Side-chain substitutions in a nanobody directed at YvbK

A β-sheet surface offers a binder aliphatic, aromatic and charged side chains at close spacing, and the chemical problem is to cover the nonpolar groups without stranding the polar ones away from water. The site considered here, on the putative N-acetyltransferase YvbK from Bacillota, consisted of such strands and their adjoining loops. All structures and outcomes were computed, and none was confirmed by experiment.

Target sequence, possibly one domain of the protein: MKIRKVLENKKAYIDLLLLADEQESMIDKYLERGEMFVLDDDGVKAECVVTKEGDGIYEIKSIAVKPDCQRKGYGKN

Starting nanobody: QLQLVESGGGLVQAGGSMRLSCAASRNIALYTVGWHRQAPGKQRELVAKIFIEFVSYADSVKGRFTISRDNTKNTVYLQMNSLKVEDTAVYYCAAWMYGVPPPYWGQGTQVTVSS

Backbone model:
């Protein structure tokens, strides 16, 4: 299980992003300026996007886990 | 479930330093982990939190406390420098996932700063 930063083509994970925000237009407001991370555990299972909002201030704009991973108690196990 | 075990508390003189550890029983990579404290007669307050590489501090501890994590050990640390008598409290580790209440809590560790 690894967390890795997404340096380009963040919309490769659009299906995960849409789990957190139903509208792509809302995702577009933060995606380019945000730092995106994915959880790779035999494939990408989760994402988050974090933005800098001031000196030392960060905000989680998006976070989502694949539904089948949620059912298996992913994150509780 | 997820278990959190704090360690490293004790007695220290004002101006001194102390490091607290919060060991998790399993992977906490997607959790926000926070250190809270509760002084006698006061409400529990968030002191510092960490999510991935992003950290946040209460104003009262900025510049003196540093939160960090070691993902290979599932452990989060609180380095406390330039300690003051008013830092005396029980310090609690908590872990939560965004949108998934309630948080998991540790048992707490006492920190006592003497003048």
């Amino acid at each position: 299980m690894k967390i890795r930063k997404v340096l380009e083509n963040k919309k490769a994970y659009i299906d995960l992003l849409l789990l957190a925000d139903e509208q792509e237009s809302m995702i577009d407001k933060y995606l380019e300026r945000g730092e995106m991370f994915v959880l790779d555990d035999d494939g990408v299972k989760a994402e988050c996007v974090v933005t800098k909002e001031g000196d030392g201030i960060y905000e989680i704009k998006s976070i989502a886990v694949k539904p089948d991973c949620q059912r298996k108690g992913y994150g509780k196990n | 479930q997820l278990q959190l075990v704090e360690s490293g508390g004790g007695l220290v003189q004002a101006g001194g330093s102390m490091r607290l550890s919060c060991a998790a029983s399993r992977n906490i990579a997607l959790y926000t982990v926070g250190w809270h404290r509760q002084a006698p007669g006061k409400q529990r307050e968030l002191v510092a939190k960490i999510f991935i590489e992003f950290v946040s501090y209460a104003d009262s501890v900025k510049g003196r406390f540093t939160i960090s994590r070691d993902n290979t050990k599932n452990t989060v640390y609180l380095q406390m420098n330039s300690l003051k008598v008013e830092d005396t409290a029980v310090y609690y580790c908590a872990a939560w996932m965004y949108g998934v209440p309630p948080p998991y809590w540790g048992q707490g560790t006492q920190v006592t700063v003497s003048s």

Residues were numbered sequentially along each chain, without an antibody numbering scheme. All mutations were in the binder, and each variant was made from and compared with the best design up to that point, called the reference.

The A29V/I52L variant ranked about level with the starting design, which remained the reference. Valine met target I3 as alanine had, and leucine kept the contacts of isoleucine with target I3 and F37. Binder K49 also reached target Y58, without evident benefit.

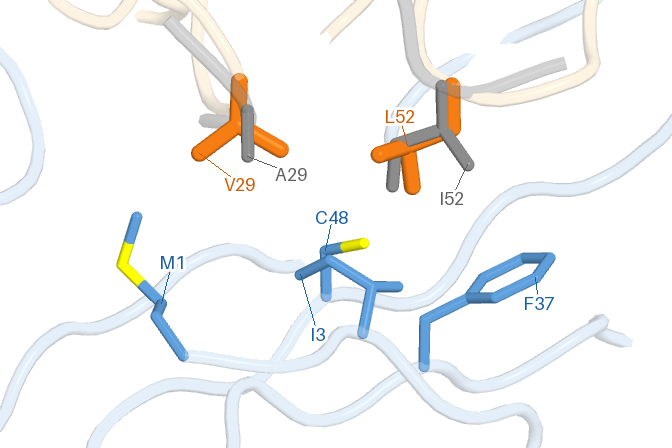
A29V/I52L is shown with target M1, I3, F37 and C48, with old side chains in gray, new ones in orange and target residues in blue. The close-ups each come from a single predicted structure, whose polar contacts are dashed; a bond that most other predictions lack is treated as absent in the text.

F51M was predicted to bind worse. In CDR2, binder F51 had rested against target C48, V50, I60 and I63, whereas the methionine variant could not be placed reliably. A flexible chain was probably a poor substitute for a flat ring on this nonpolar patch.

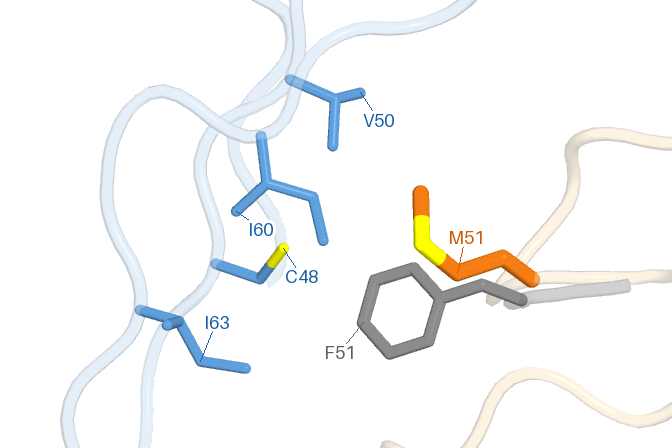
F51M is shown with target C48, V50, I60 and I63.

L30F left the ranking essentially unchanged. The CDR1 leucine had touched target L39, and phenylalanine added I3, A46, E47, C48 and I63. Meanwhile binder R26, F51 and Y98 lost contact with target N77, V50 and I63, respectively, so gains and losses may have cancelled.

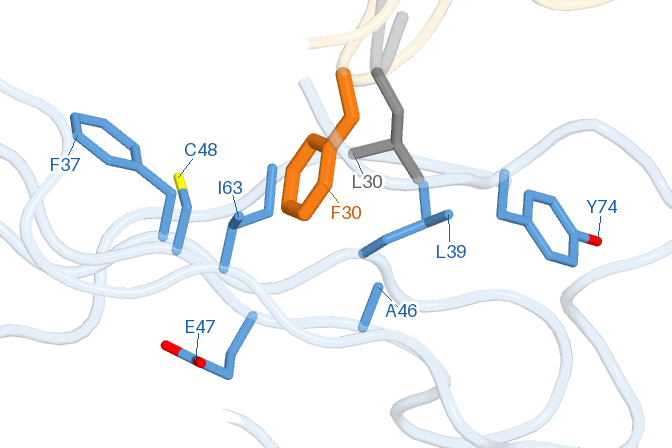
L30F is shown with target residues including L39, A46, E47, C48 and I63.

M97F ranked far higher and became the reference. The CDR3 methionine had only grazed target G75, while phenylalanine lay against both G75 and I63. The ring appeared to fill underused space between a strand and a loop, outweighing a lost contact between binder R26 and target N77.

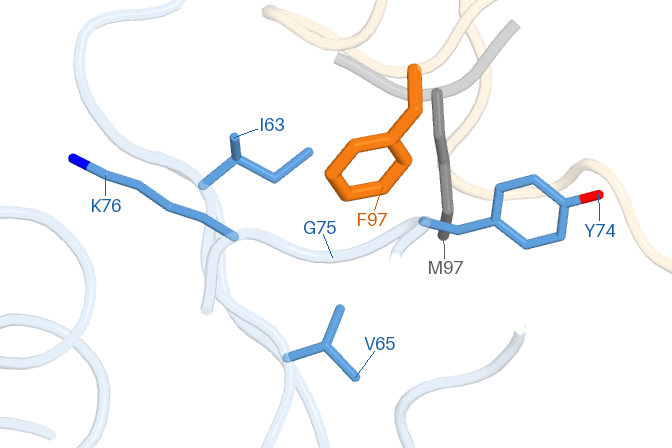
M97F is shown with target I63, V65, Y74, G75 and K76.

S56E made no appreciable difference and was not retained. Serine had been in marginal contact with target G56; glutamate lay along target I57 and hydrogen-bonded to the backbone of Y58. The cost of desolvating a carboxylate may have offset these additions.

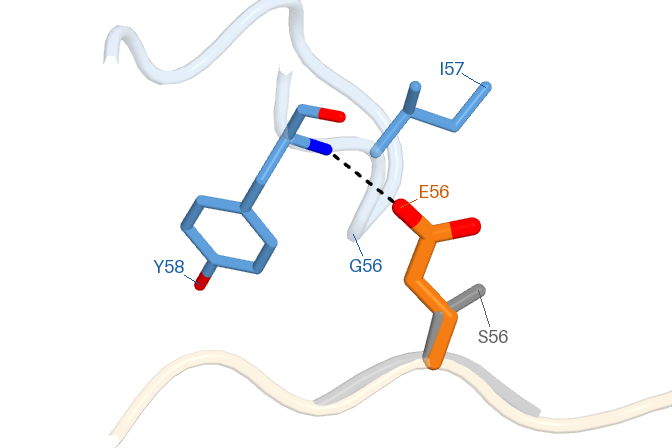
S56E is shown with target G56, I57 and Y58.

A29I/S56E was predicted to bind better, and both mutations were carried forward. Isoleucine kept alanine's contact with target I3 and extended to L39, while glutamate again engaged target I57 and the Y58 backbone. Because S56E alone had been neutral, the gain probably came from A29I bridging two aliphatic residues. The shorter valine tried earlier had not reached target L39.

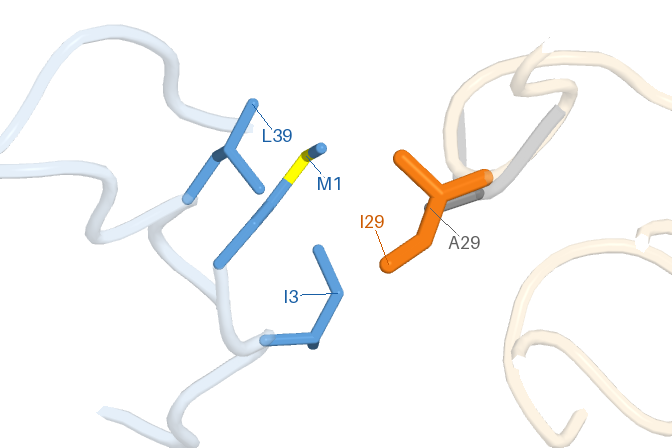
A29I is shown with target M1, I3 and L39.

With F51G/Y98F, the design ranked far lower. Binder F51 had covered its nonpolar patch and Y98 had shared target I60 and I63 with it, but the variant had no dependable binding mode. Removal of the F51 ring was a plausible cause, although the two mutations were not separated.

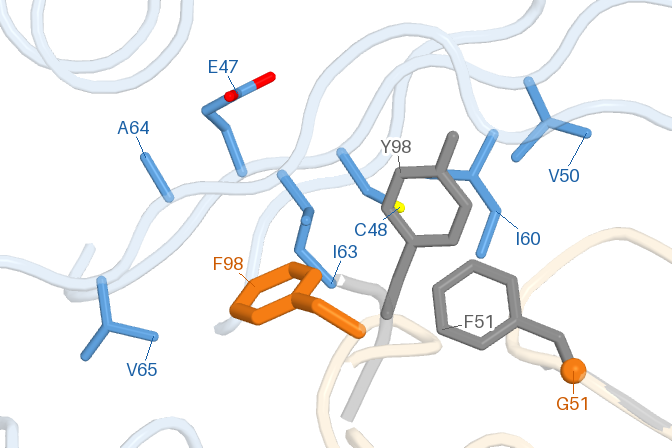
F51G/Y98F is overlaid on the reference pose, with target residues including C48, V50, I60 and I63.

Y98K ranked higher and was adopted as the reference. Tyrosine had contacted target I60 and I63, and lysine kept only I60, so the contacts did not explain the improvement. Lysine may have suited a partly exposed position, laying its methylenes on the target while its charge stayed in water.

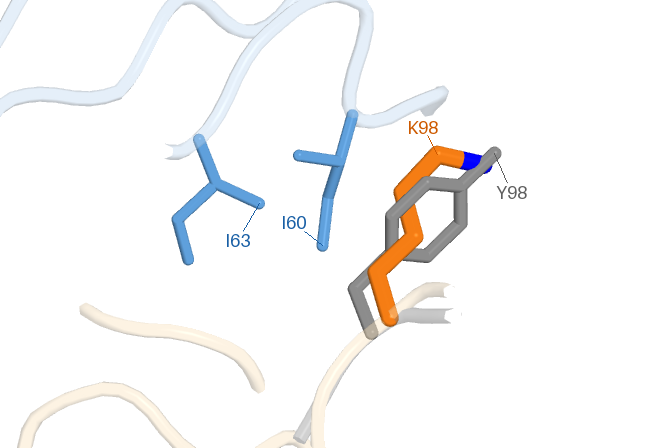
Y98K is shown with target I60 and I63.

Predicted binding was far worse for L30Y/F51V. In the current reference, binder L30 lay against target Y74, and F51 had added target Y58 to its earlier partners. The variant gave no trustworthy complex. Either a small valine at position 51 or a bulky tyrosine at position 30 could have been responsible.

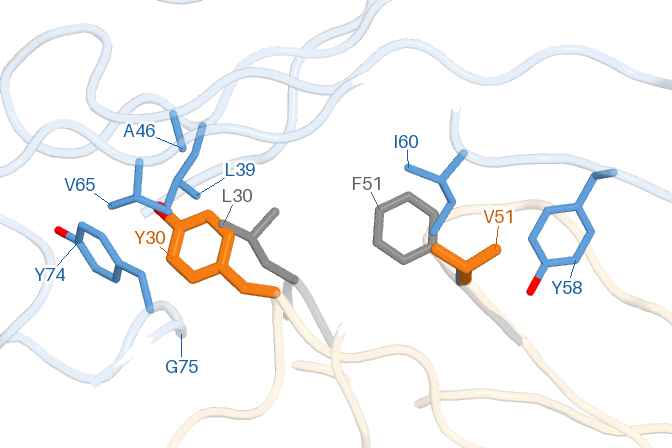
L30Y/F51V is overlaid on the reference pose, with target residues including L39, Y58, I60 and Y74.

K49L/F54N also ranked far lower. Binder K49 had leaned on target Y58, and F54 had spanned target E35, F37, V50, K52 and Y58; after mutation, the binder's placement was uncertain. A small polar amide would be expected to cover that surface poorly, but its effect could not be distinguished from that of K49L.

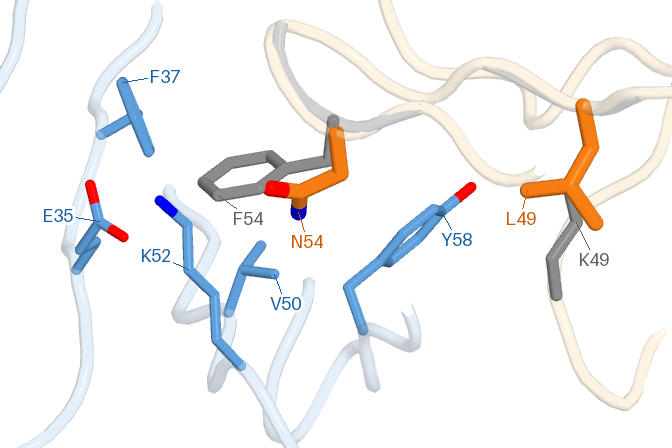
K49L/F54N is overlaid on the reference pose, with target E35, F37, V50, K52 and Y58.

The reversion E56S ranked on a par with the reference, which kept its glutamate. Serine gave up the packing on target I57 and Y58 and the backbone hydrogen bond, and merely brushed target G56 and Y58. That these interactions were dispensable supported A29I as the source of the earlier gain.

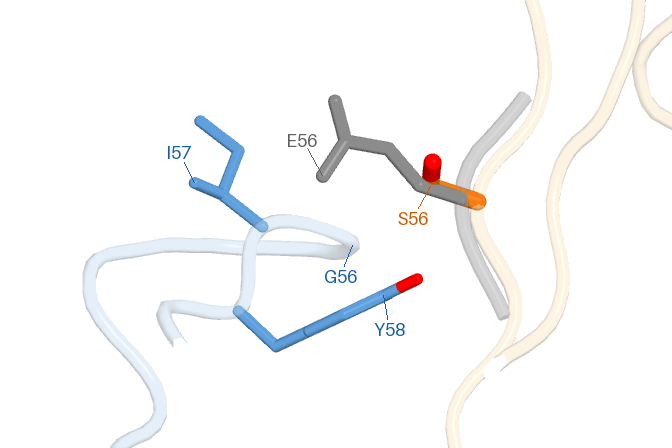
E56S is shown with target G56, I57 and Y58.

V55L was predicted to bind about equally well and was set aside. Both valine and leucine only skimmed target G56 and Y58, suggesting that the extra carbon found nothing to cover.

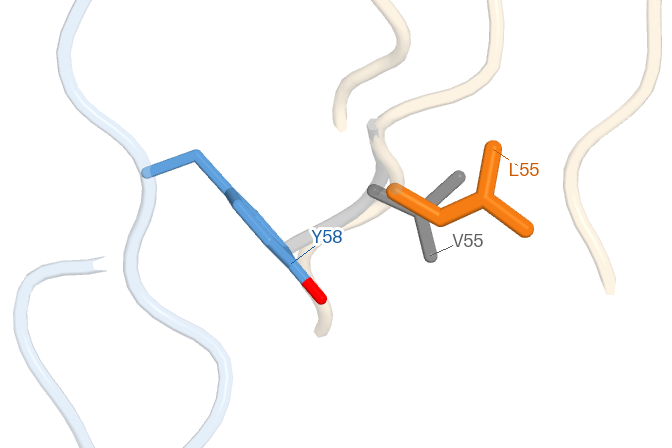
V55L is shown with target Y58.

F51W ranked far below the reference. Phenylalanine had fitted among target C48, V50, Y58, I60 and I63, but no reliable arrangement emerged with tryptophan. Aromatic character was apparently insufficient, and the indole may have been too large for the space.

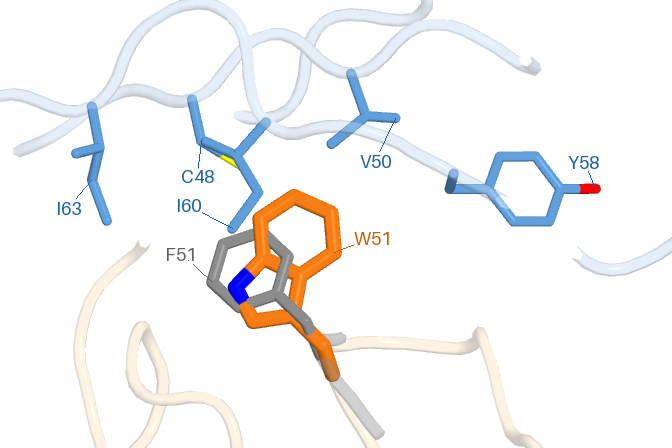
F51W is shown with target C48, V50, Y58, I60 and I63.

L30I was predicted to bind far worse. Isoleucine preserved leucine's contact with target Y74 and added G75, while binder Y31 lost target G75 and binder Y104 gained target N77. These modest shifts did not account for so large a decline, though branching at the β-carbon may have disturbed CDR1.

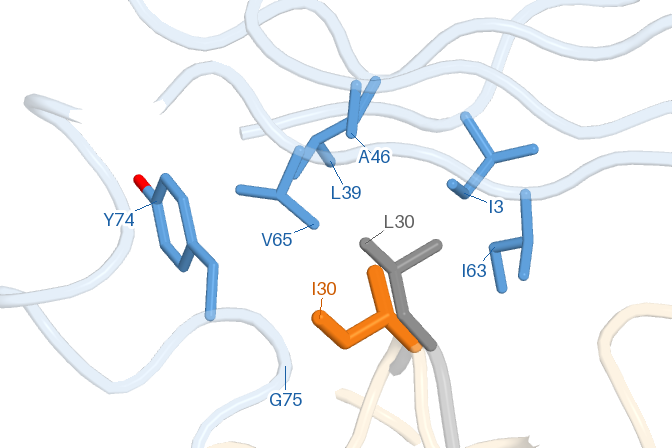
L30I is shown with target residues including L39, V65, Y74 and G75.

K98L lowered the ranking sharply. Lysine had rested on target I60, whereas the leucine variant lacked a well-defined position on the target. Since tyrosine had also been accommodated, this position may have preferred a long side chain with a polar tip to a branched, wholly nonpolar one.

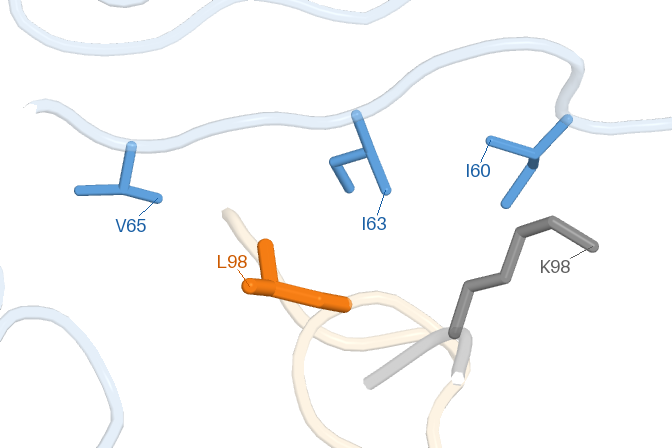
K98L is shown with target I60, I63 and V65.

For I52M, the ranking was about the same, and isoleucine was kept. Methionine maintained the contacts with target I3 and F37 and added C48, while binder I29 lost target L39. Together with the earlier leucine, this suggested some tolerance for nonpolar chains of similar size.

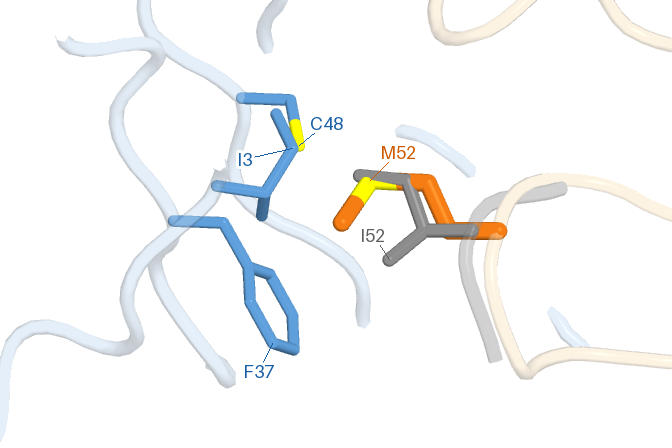
I52M is shown with target I3, F37 and C48.

E56D ranked lower. The shorter aspartate lost glutamate's packing on target I57 and Y58 and its backbone hydrogen bond, and scarcely reached target G56 and Y58. Serine had lost the same interactions without penalty, so the cause more likely lay in aspartate itself, perhaps a charge held near the interface without a partner.

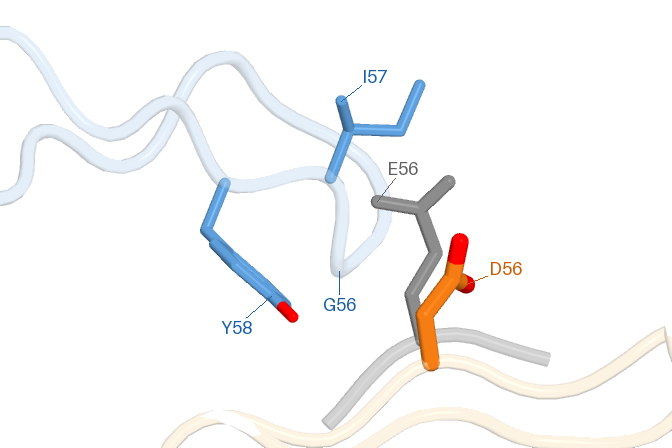
E56D is shown with target G56, I57 and Y58.

The F51Y variant was predicted to bind far worse. The contacts of phenylalanine with target C48, V50, Y58, I60 and I63 gave way to an uncertain binding geometry. Tyrosine differs only by a hydroxyl, which may have found neither room nor a hydrogen-bonding partner there.

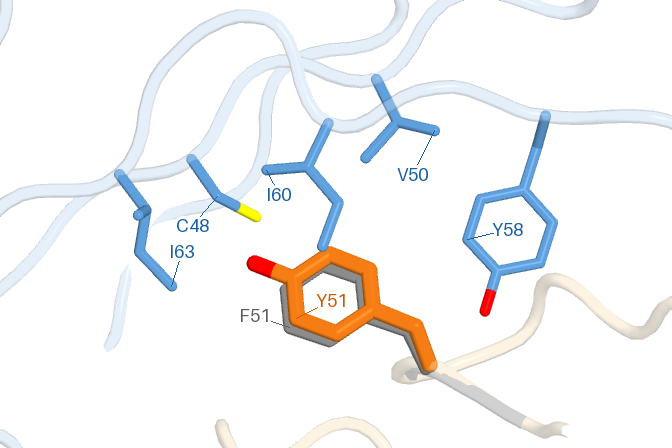
F51Y is overlaid on the reference pose, with target C48, V50, Y58, I60 and I63.

F51L likewise ranked far lower. Leucine retained target I60 but lost C48, V50, Y58 and I63, and neighbouring binder I52 exchanged target I3 for C48. Although nonpolar, leucine seemed to lack the reach and flat face needed to span the patch.

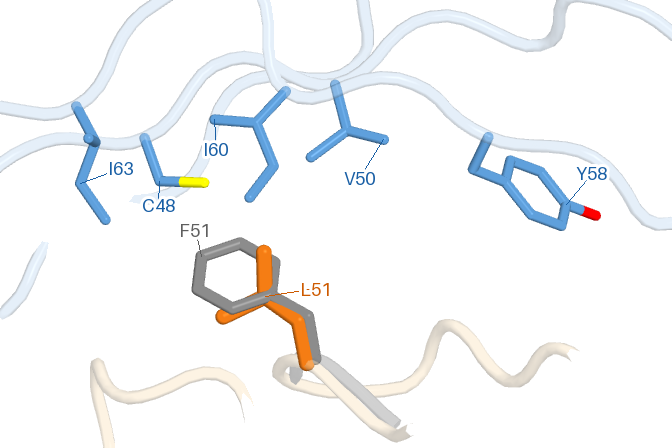
F51L is shown with target C48, V50, Y58, I60 and I63.

The best design overall carried A29I/S56E/M97F/Y98K. It ranked far higher than the starting nanobody, and its interface was predicted with confidence.

Final sequence: QLQLVESGGGLVQAGGSMRLSCAASRNIILYTVGWHRQAPGKQRELVAKIFIEFVEYADSVKGRFTISRDNTKNTVYLQMNSLKVEDTAVYYCAAWFKGVPPPYWGQGTQVTVSS

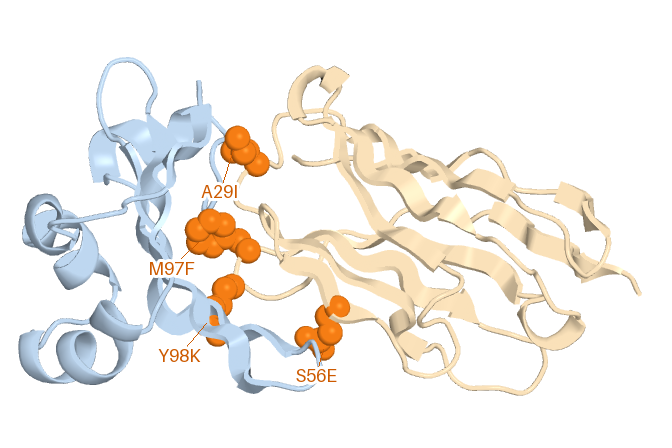
The whole final complex is shown with the target in pale blue, the binder in pale orange and the side chains that differ from the start as orange spheres.

Taken together, the predictions favored closely fitted nonpolar side chains across the target's strands. The clearest requirement was phenylalanine at binder position 51, against target C48, V50, Y58, I60 and I63; smaller, larger, more flexible and hydroxylated replacements all ranked lower. Phenylalanine at binder position 97 gave the largest gain and, in the final complex, covered target I63, V65, G75 and K76. Isoleucine at position 29 bridged target I3 and L39, and position 52 accepted several medium-sized nonpolar chains against target I3 and F37. Binder F54 also made broad contacts, although it was changed only together with K49.

Around this core, the predictions favored lysine at binder position 98, allowed glutamate or serine at 56, and were indifferent between valine and leucine at 55. Leucine suited position 30, where phenylalanine had also been tolerated in the starting design. The changes to avoid were replacement of F51, the pair K49L/F54N, isoleucine at 30, aspartate at 56 and leucine at 98. Added contacts often left the ranking unchanged, and predicted binding appeared to depend more on matching shape and polarity at each position.